The target is a BlaI/MecI/CopY family transcriptional regulator from Bacteroidota.

Target sequence: MARPSNDKTTGTTPARSELEVLKILWKHGPSTVRFVHDTLNEGEKTVQYTSTLKLMQVMTEKGMLQRDETNMKHIYIPVLEEQKTMGLVLEKFLENMYNGSIGDLLVAFLKNTKSSKKEVKKLKELLDQLDQSE

Starting binder sequence: MTKEERIAFHEAAKEQADAVNTLMKMLMEKAYRKMLRQMGKSPEKAQRYKDNYDFLDTLQKRFKALFEALMAQ

The predicted pose of the binder on its target:
Amino acid sequence: MARPSNDKTTGTTPARSELEVLKILWKHGPSTVRFVHDTLNEGEKTVQYTSTLKLMQVMTEKGMLQRDETNMKHIYIPVLEEQKTMGLVLEKFLENMYNGSIGDLLVAFLKNTKSSKKEVKKLKELLDQLDQSE
Amino acid sequence: MTKEERIAFHEAAKEQADAVNTLMKMLMEKAYRKMLRQMGKSPEKAQRYKDNYDFLDTLQKRFKALFEALMAQ
Repeated sequence: MARPSNDKTTGTTPARSELEVLKILWKHGPSTVRFVHDTLNEGEKTVQYTSTLKLMQVMTEKGMLQRDETNMKHIYIPVLEEQKTMGLVLEKFLENMYNGSIGDLLVAFLKNTKSSKKEVKKLKELLDQLDQSE
Repeated sequence: MTKEERIAFHEAAKEQADAVNTLMKMLMEKAYRKMLRQMGKSPEKAQRYKDNYDFLDTLQKRFKALFEALMAQ
């Protein structure tokens, strides 16, 4: 199976809490800790502001974010690219849960979407084209 | 189900959703690029790649709706 652009080890994959911060920054653009914190708390889970602040500071130290200190409220910019990062996350997930099989992941999930046998078959054919067109 | 069990279930669902969404985006991007390459060569092949893109887009929208309904529970 061809990989999108990955030569890195799995040790560079963000933790779940870090990924949630990155997803907010990828969607909304560079933002303050306050904005990220408030966005995280829109769901059922509540996190403390100081926990989010510390997490984003650690992420900056690890090179995952860059901090712009031009203004009093610092702006955090994601250094990790969305497509590359999510490709690595997908690869690790497949290795851990589906023995590296993209097809197994999609078949399992499509059973829950009321997909027809024809739709499942067509998707498998498209997956084969992805693997072959390297 | 305990609060801890509910949280774990939702986190696992998010991980699977991330994986599926990422894969669908990759397949759709490839179909789109193949369509573009064929527009100047074979309108018939370009249309087949567009049909593939539309098929994948339909599946992705169904998946997103299912995931959102799951997370609302």

All structures and effects on binding here are computed rather than measured, and reflect how a prediction judges each interface.

## Variant 1

Q: In the starting binder, our first baseline, Met26 grazes target Leu90, while Asn52 and Leu66 rest against target Leu126 and Thr113. Are Met26Lys, Asn52His and Leu66His together bad news for binding?

A: Yes, predicted binding suffers badly, and the baseline stays. No reliable bound structure emerges. A charge near the target's oily Leu90 may be costly, but the three mutations cannot be judged separately.

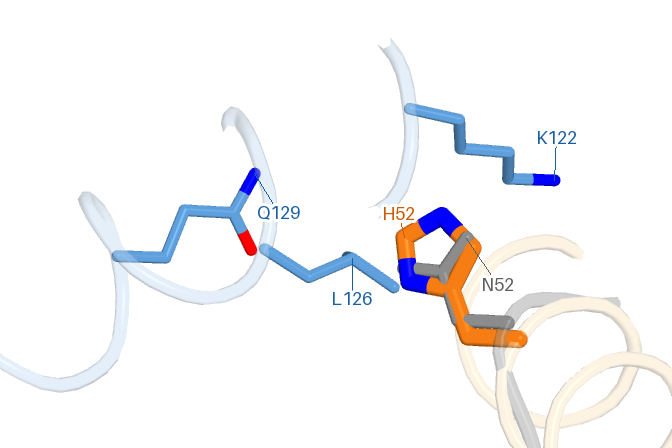
Asn52His laid onto the baseline pose near target Lys122, Leu126 and Gln129, with the old side chain gray, the new one orange and target residues blue. These views use one predicted model apiece and draw its polar contacts as dashes; the text counts only contacts that most of the models share.

## Variant 2

Q: Binder Val20 sits against target Leu105 and Phe109, and binder Arg62 forms a salt bridge with target Glu119. Do Val20Thr and Arg62Tyr give the target a stronger partner?

A: No, a much weaker one is predicted, with no dependable pose. Threonine brings a hydroxyl to a hydrophobic patch, and tyrosine lacks the charge for a salt bridge, so either could be responsible.

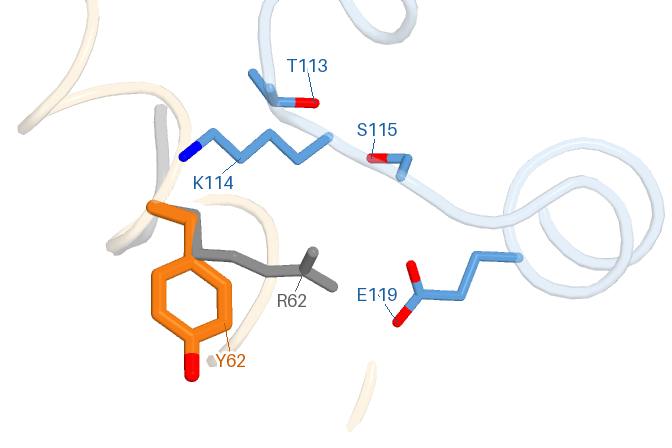
Arg62Tyr laid onto the baseline pose near target Thr113, Ser115 and Glu119.

## Variant 3

Q: Binder Ala19 touches target Phe93, and binder Arg62 pairs with target Glu119. If Ala19Ser and Arg62Pro were made, would binding suffer?

A: Yes, modelled binding falls sharply, and the binder's placement becomes uncertain. Proline removes the charge and probably disturbs the second helix, while serine may suit an aromatic neighbor less well than alanine.

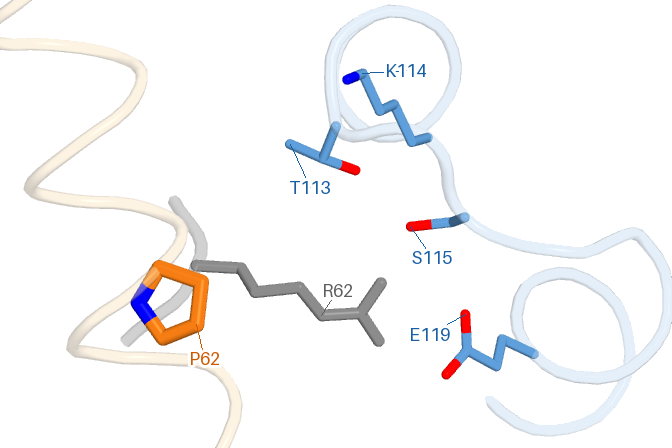
Arg62Pro overlaid on the baseline pose beside target Thr113, Ser115 and Glu119.

## Variant 4

Q: Binder Glu29 hydrogen-bonds to target Gln83, and binder Asn52 lies against target Leu126. In which direction does binding move with Glu29Lys and Asn52Ala?

A: Downward: predicted binding deteriorates, so the starting design remains the baseline. Alanine may leave target Leu126 less covered, but without a trustworthy pose the cause is unresolved.

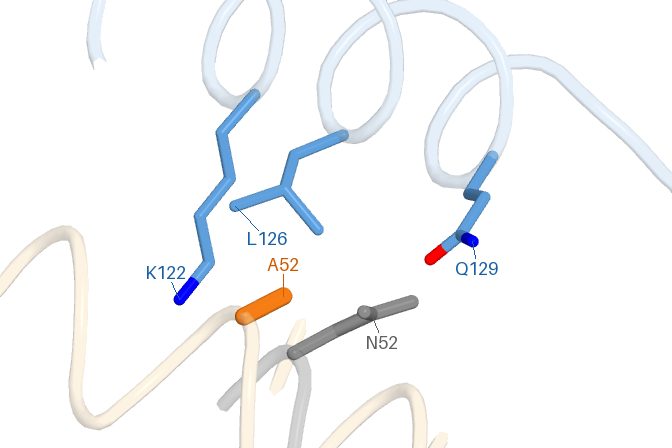
Asn52Ala near target Lys122, Leu126 and Gln129.

## Variant 5

Q: Phe63, in the binder's second helix, leans on target Phe109. Is Phe63Asn bad news for binding?

A: No, good news: predicted binding rises greatly, and this variant becomes the baseline. Asn63 still meets target Phe109. Binder Glu15 and Lys30 gain salt bridges to target Arg16 and Asp131, and binder Leu23 reaches target Leu90, although binder Gln16 and Phe55 lose their packing against target Phe93 and Leu126.

This lone mutation earns the credit. The distant changes suggest that the bulky ring hinders seating, and that a smaller side chain lets both helices settle differently.

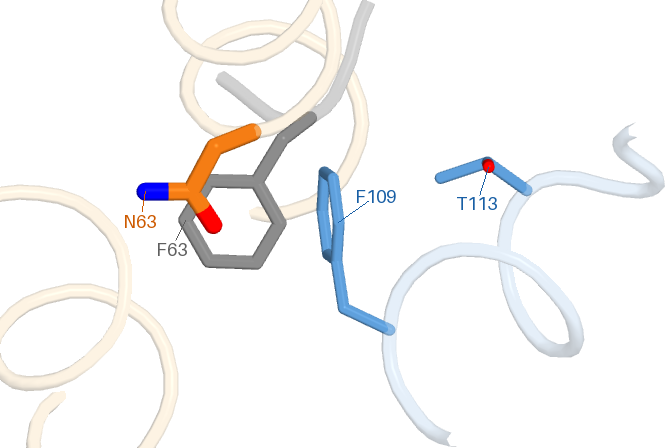
Phe63Asn beside target Phe109 and Thr113.

## Variant 6

Q: His10, in the binder's first helix, hydrogen-bonds to Glu44 in a target loop. Does His10Asn make a stronger partner than the baseline?

A: No, a roughly equivalent one is predicted, and the mutation is not kept. Asn10 has no lasting target contact. Binder Lys45 gains a salt bridge to target Glu134, but binder Asp18 approaches the like-charged target Glu20, and binder Leu59 leaves target Leu110. The hydrogen bond seems dispensable, or these shifts offset its loss.

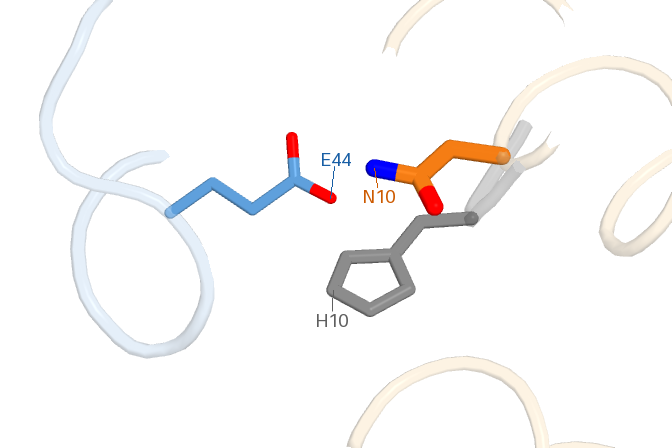
His10Asn near target Glu44.

## Variant 7

Q: Binder Leu23 nestles among target Leu90, Ile102 and Leu106, binder Leu56 meets target Leu126, and binder Leu59 meets target Phe109 and Leu110. Would binding suffer with Leu23Phe, Leu56Phe and Leu59Ser?

A: Yes, it is predicted to suffer severely, and no convincing complex forms. The two rings may crowd their sites, while serine probably gives up hydrophobic packing.

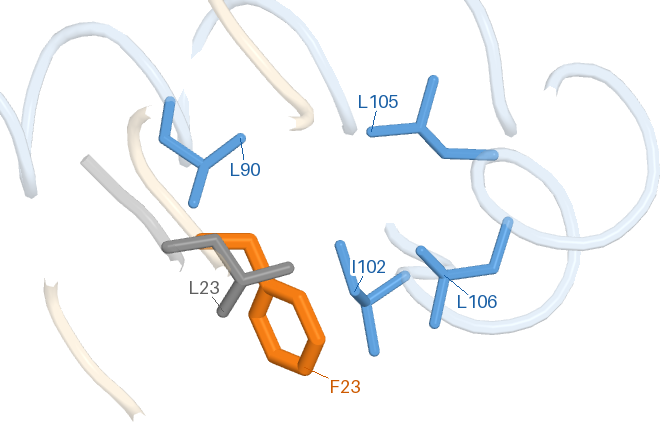
Leu23Phe among target Leu90, Ile102, Leu105 and Leu106.

## Variant 8

Q: Binder Ala19 touches target Phe93, and binder Glu29 hydrogen-bonds to target Gln83. Binder Lys34 lies along target Leu130 and bonds to the backbone of target Gln132. Which way do Ala19Leu, Glu29Arg and Lys34His shift binding?

A: Downward: computed binding weakens, and the baseline stands. Leu19 reaches target Val89, Leu90 and Phe93, and binder Leu23 adds target Leu105. Arg29 and His34 touch target Gln83 and Leu130, but both hydrogen bonds disappear. Binder Glu11, Val20 and Leu59 also lose packing against target Arg16, Leu105 and Phe109. The added bulk at position 19 may buy local contact at the expense of overall fit.

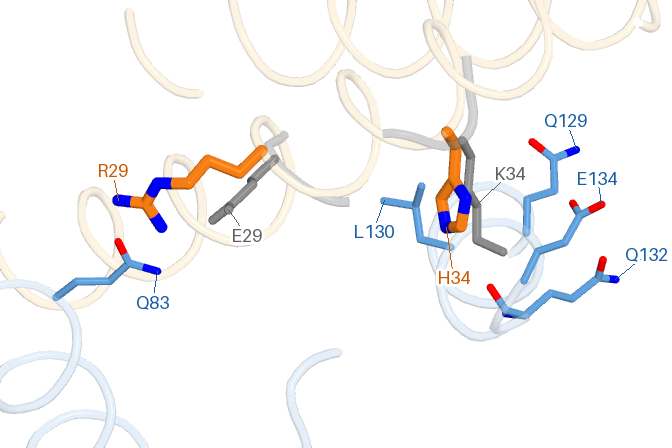
Lys34His and Glu29Arg with target Gln83, Leu130 and Gln132.

## Variant 9

Q: Binder Lys3 has no persistent target contact, while binder Leu56 and Asn63 touch target Leu126 and Phe109. Do Lys3Thr, Leu56Glu and Asn63His spell trouble for binding?

A: Yes, predicted binding drops steeply, leaving no reliable pose. Glutamate is a likely misfit against a leucine, and histidine may restore unwanted bulk at position 63.

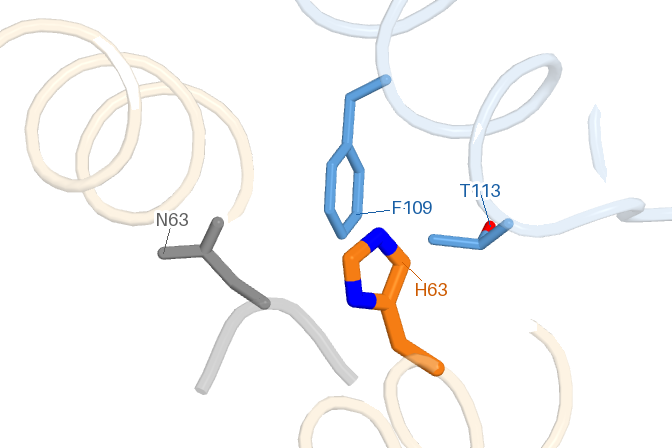
Asn63His laid onto the baseline pose beside target Phe109 and Thr113.

## Variant 10

Q: Binder Lys14 forms a salt bridge with target Glu20, and binder Met24 rests on target Leu106. Do Lys14Glu and Met24Leu offer the target a stronger partner?

A: Yes, a stronger one is predicted, and both mutations join Phe63Asn in the baseline. Glu14 pairs with target Lys23 instead, Leu24 only brushes target Leu106, and binder Arg62 loses a hydrogen bond to target Ser115. The target helix offers both charges near position 14, and its lysine may be the better-placed partner, though neither mutation is tested alone.

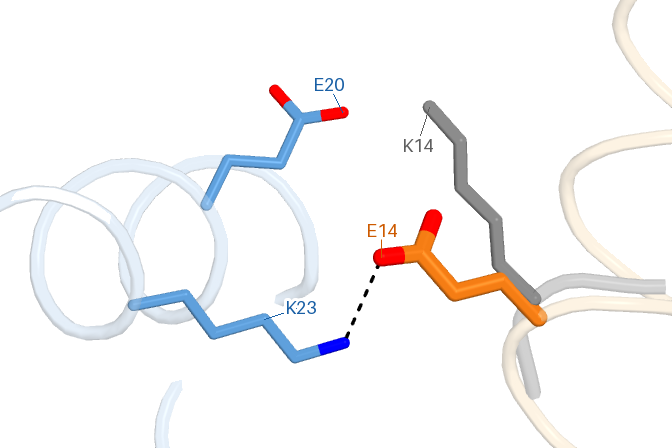
Lys14Glu near target Glu20 and Lys23.

## Variant 11

Q: Binder Gln16 lightly contacts target Phe93, Tyr98, Leu105, Phe109 and Asn112. Binder Leu59 and Asn63 both meet target Phe109, with Leu59 also on target Leu110. If Gln16Ile, Leu59Val and Asn63Leu were made, would binding suffer?

A: Yes, a large loss is predicted, and the binder finds no clear placement. Isoleucine and valine branch close to the backbone and may fit these helical sites poorly, while leucine replaces a polar amide at 63. Hydrophobicity alone seems insufficient around target Phe109.

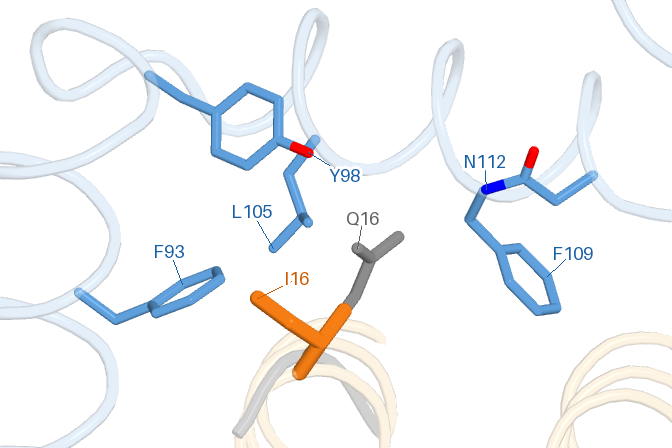
Gln16Ile overlaid on the baseline pose among target Phe93, Tyr98, Leu105, Phe109 and Asn112.

## Variant 12

Q: Binder Leu23 contacts target Leu90, Ile102 and Leu106, binder Glu29 hydrogen-bonds to target Gln83, and binder Leu66 now touches target Phe109. In which direction do Leu23Ala, Glu29Lys and Leu66His take binding?

A: Upward: modelled binding improves, and all three enter the baseline. Ala23 keeps only target Ile102, Lys29 retains the hydrogen bond, and His66 rests on target Thr113. Binder Leu24 and Arg62 gain packing against target Leu106 and Phe109, while binder Leu59 leaves that phenylalanine.

A smaller residue at 23 may let its neighbor settle closer, though its effect is not isolated. Glu29Lys and Leu66His also appear in earlier, poorer variants, so a losing combination does not condemn each member.

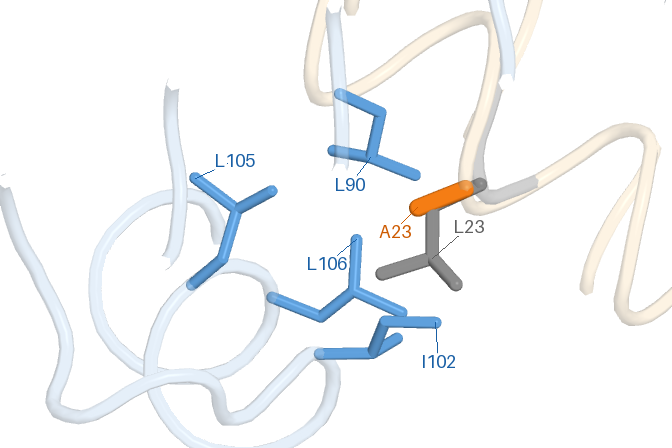
Leu23Ala among target Leu90, Ile102, Leu105 and Leu106.

## Variant 13

Q: Binder Lys34 touches target Leu130 and hydrogen-bonds to the backbone of target Gln132, while binder His66 meets target Thr113. Are Lys34Trp and His66Asn bad news for binding?

A: No, the news is neutral: predicted binding is about the same, and the baseline is unchanged. Trp34 moves to target Ser133, which also gains a hydrogen bond with binder Tyr49, and Asn66 stays on target Thr113. New contacts with the target's tail may compensate for those lost.

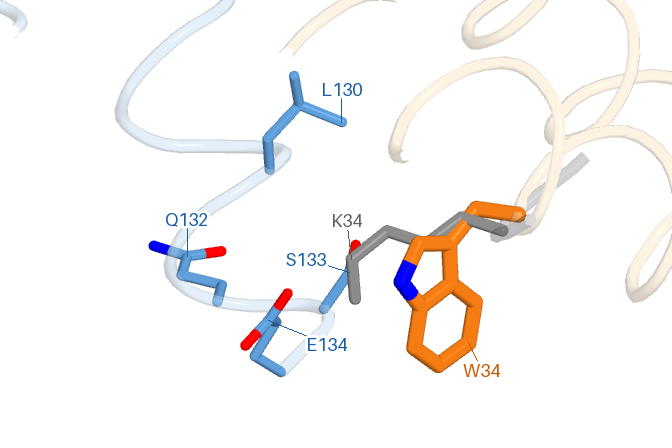
Lys34Trp near target Leu130, Gln132, Ser133 and Glu134.

## Variant 14

Q: Binder Ile7 touches target Lys45, and binder Glu14 pairs with target Lys23. Binder Arg62 lies across target Phe109 and Thr113 and pairs with target Glu119. Do Ile7Ala, Glu14Leu and Arg62Ser make a stronger partner?

A: No, a far weaker one is predicted. Ala7 loses steady contact, Leu14 rests on target Arg16, and Ser62 merely skims target Phe109. Both salt bridges vanish, as do those from binder Arg6, Glu11 and Glu15 to target Glu44, Lys45 and Arg16. Binder Ala23 gains target Leu90, probably too little to offset so much lost charge pairing.

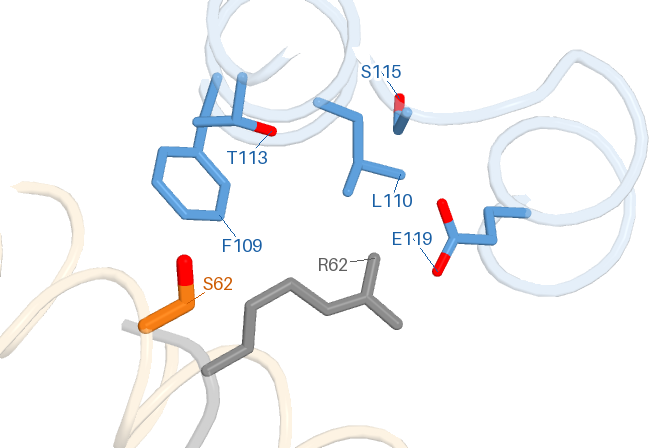
Arg62Ser near target Phe109, Thr113 and Glu119.

## Variant 15

Q: Binder Tyr49 sits against target Leu130, and binder Arg62 engages target Phe109, Thr113 and Glu119. Would binding suffer with Tyr49Asp and Arg62Val?

A: Yes, computed binding is far poorer, with no dependable pose. Aspartate puts a charge beside a leucine, and valine offers neither arginine's reach nor its charge. Either could explain the decline.

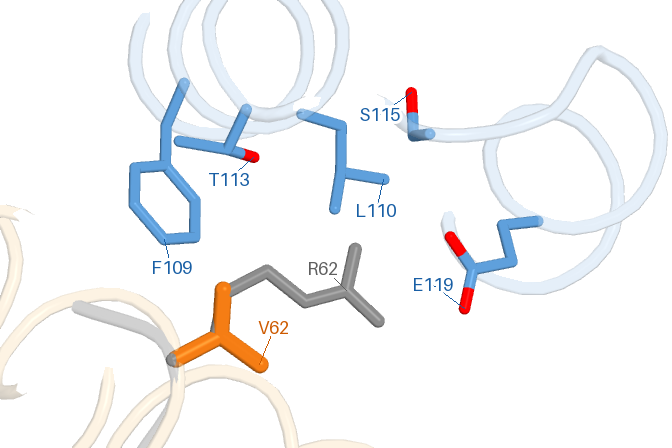
Arg62Val laid onto the baseline pose near target Phe109, Thr113 and Glu119.

## Variant 16

Q: Binder Phe55 lies against target Lys122 and Leu123, and binder Leu56 against target Leu126. Which way does binding go with Phe55Leu and Leu56Pro?

A: Sharply downward in the prediction, and neither mutation is kept. The bound arrangement is uncertain, but proline probably disrupts the second helix, and leucine offers less surface than the ring it replaces.

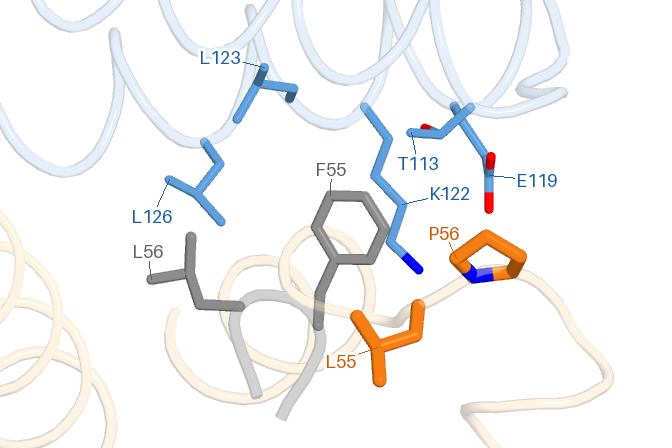
Phe55Leu and Leu56Pro overlaid on the baseline pose near target Lys122, Leu123 and Leu126.

## What the target wants

The best design is variant 12, which carries Lys14Glu, Leu23Ala, Met24Leu, Glu29Lys, Phe63Asn and Leu66His. It is predicted to bind far better than the start, with a confidently modelled interface.

Final binder sequence: MTKEERIAFHEAAEEQADAVNTALKMLMKKAYRKMLRQMGKSPEKAQRYKDNYDFLDTLQKRNKAHFEALMAQ

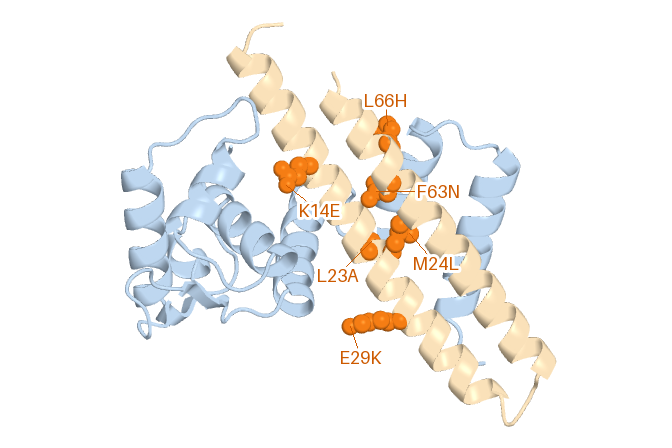
The final complex, with the target pale blue, the binder pale orange and side chains that differ from the start as orange spheres.

The predictions favor a hydrophobic face with modest side chains at its center. Binder Ala19, Val20, Ala23 and Leu24 meet target Phe93, Ile102, Leu105, Leu106 and Phe109. The larger binder residues Leu27, Tyr49, Phe55, Leu56 and Leu59 cover target leucines 110, 123, 126, 127 and 130. The clearest single preference is for compact asparagine over phenylalanine at binder position 63.

Around this face, they favor complementary charges: binder Glu11, Glu14, Glu15 and Asp18 toward target Arg16 and Lys23, and binder Arg62 toward target Glu119. Every variant replacing Arg62 fares far worse, though always alongside other mutations. A hydrogen-bonding side chain appears to suit binder position 29, while positions 10, 34 and 66 tolerate some change.

On the evidence of combined mutations, the predictions argue against prolines in the second helix, extra bulk at binder positions 19 and 23, and polar or charged replacements at 20, 49, 56 and 59.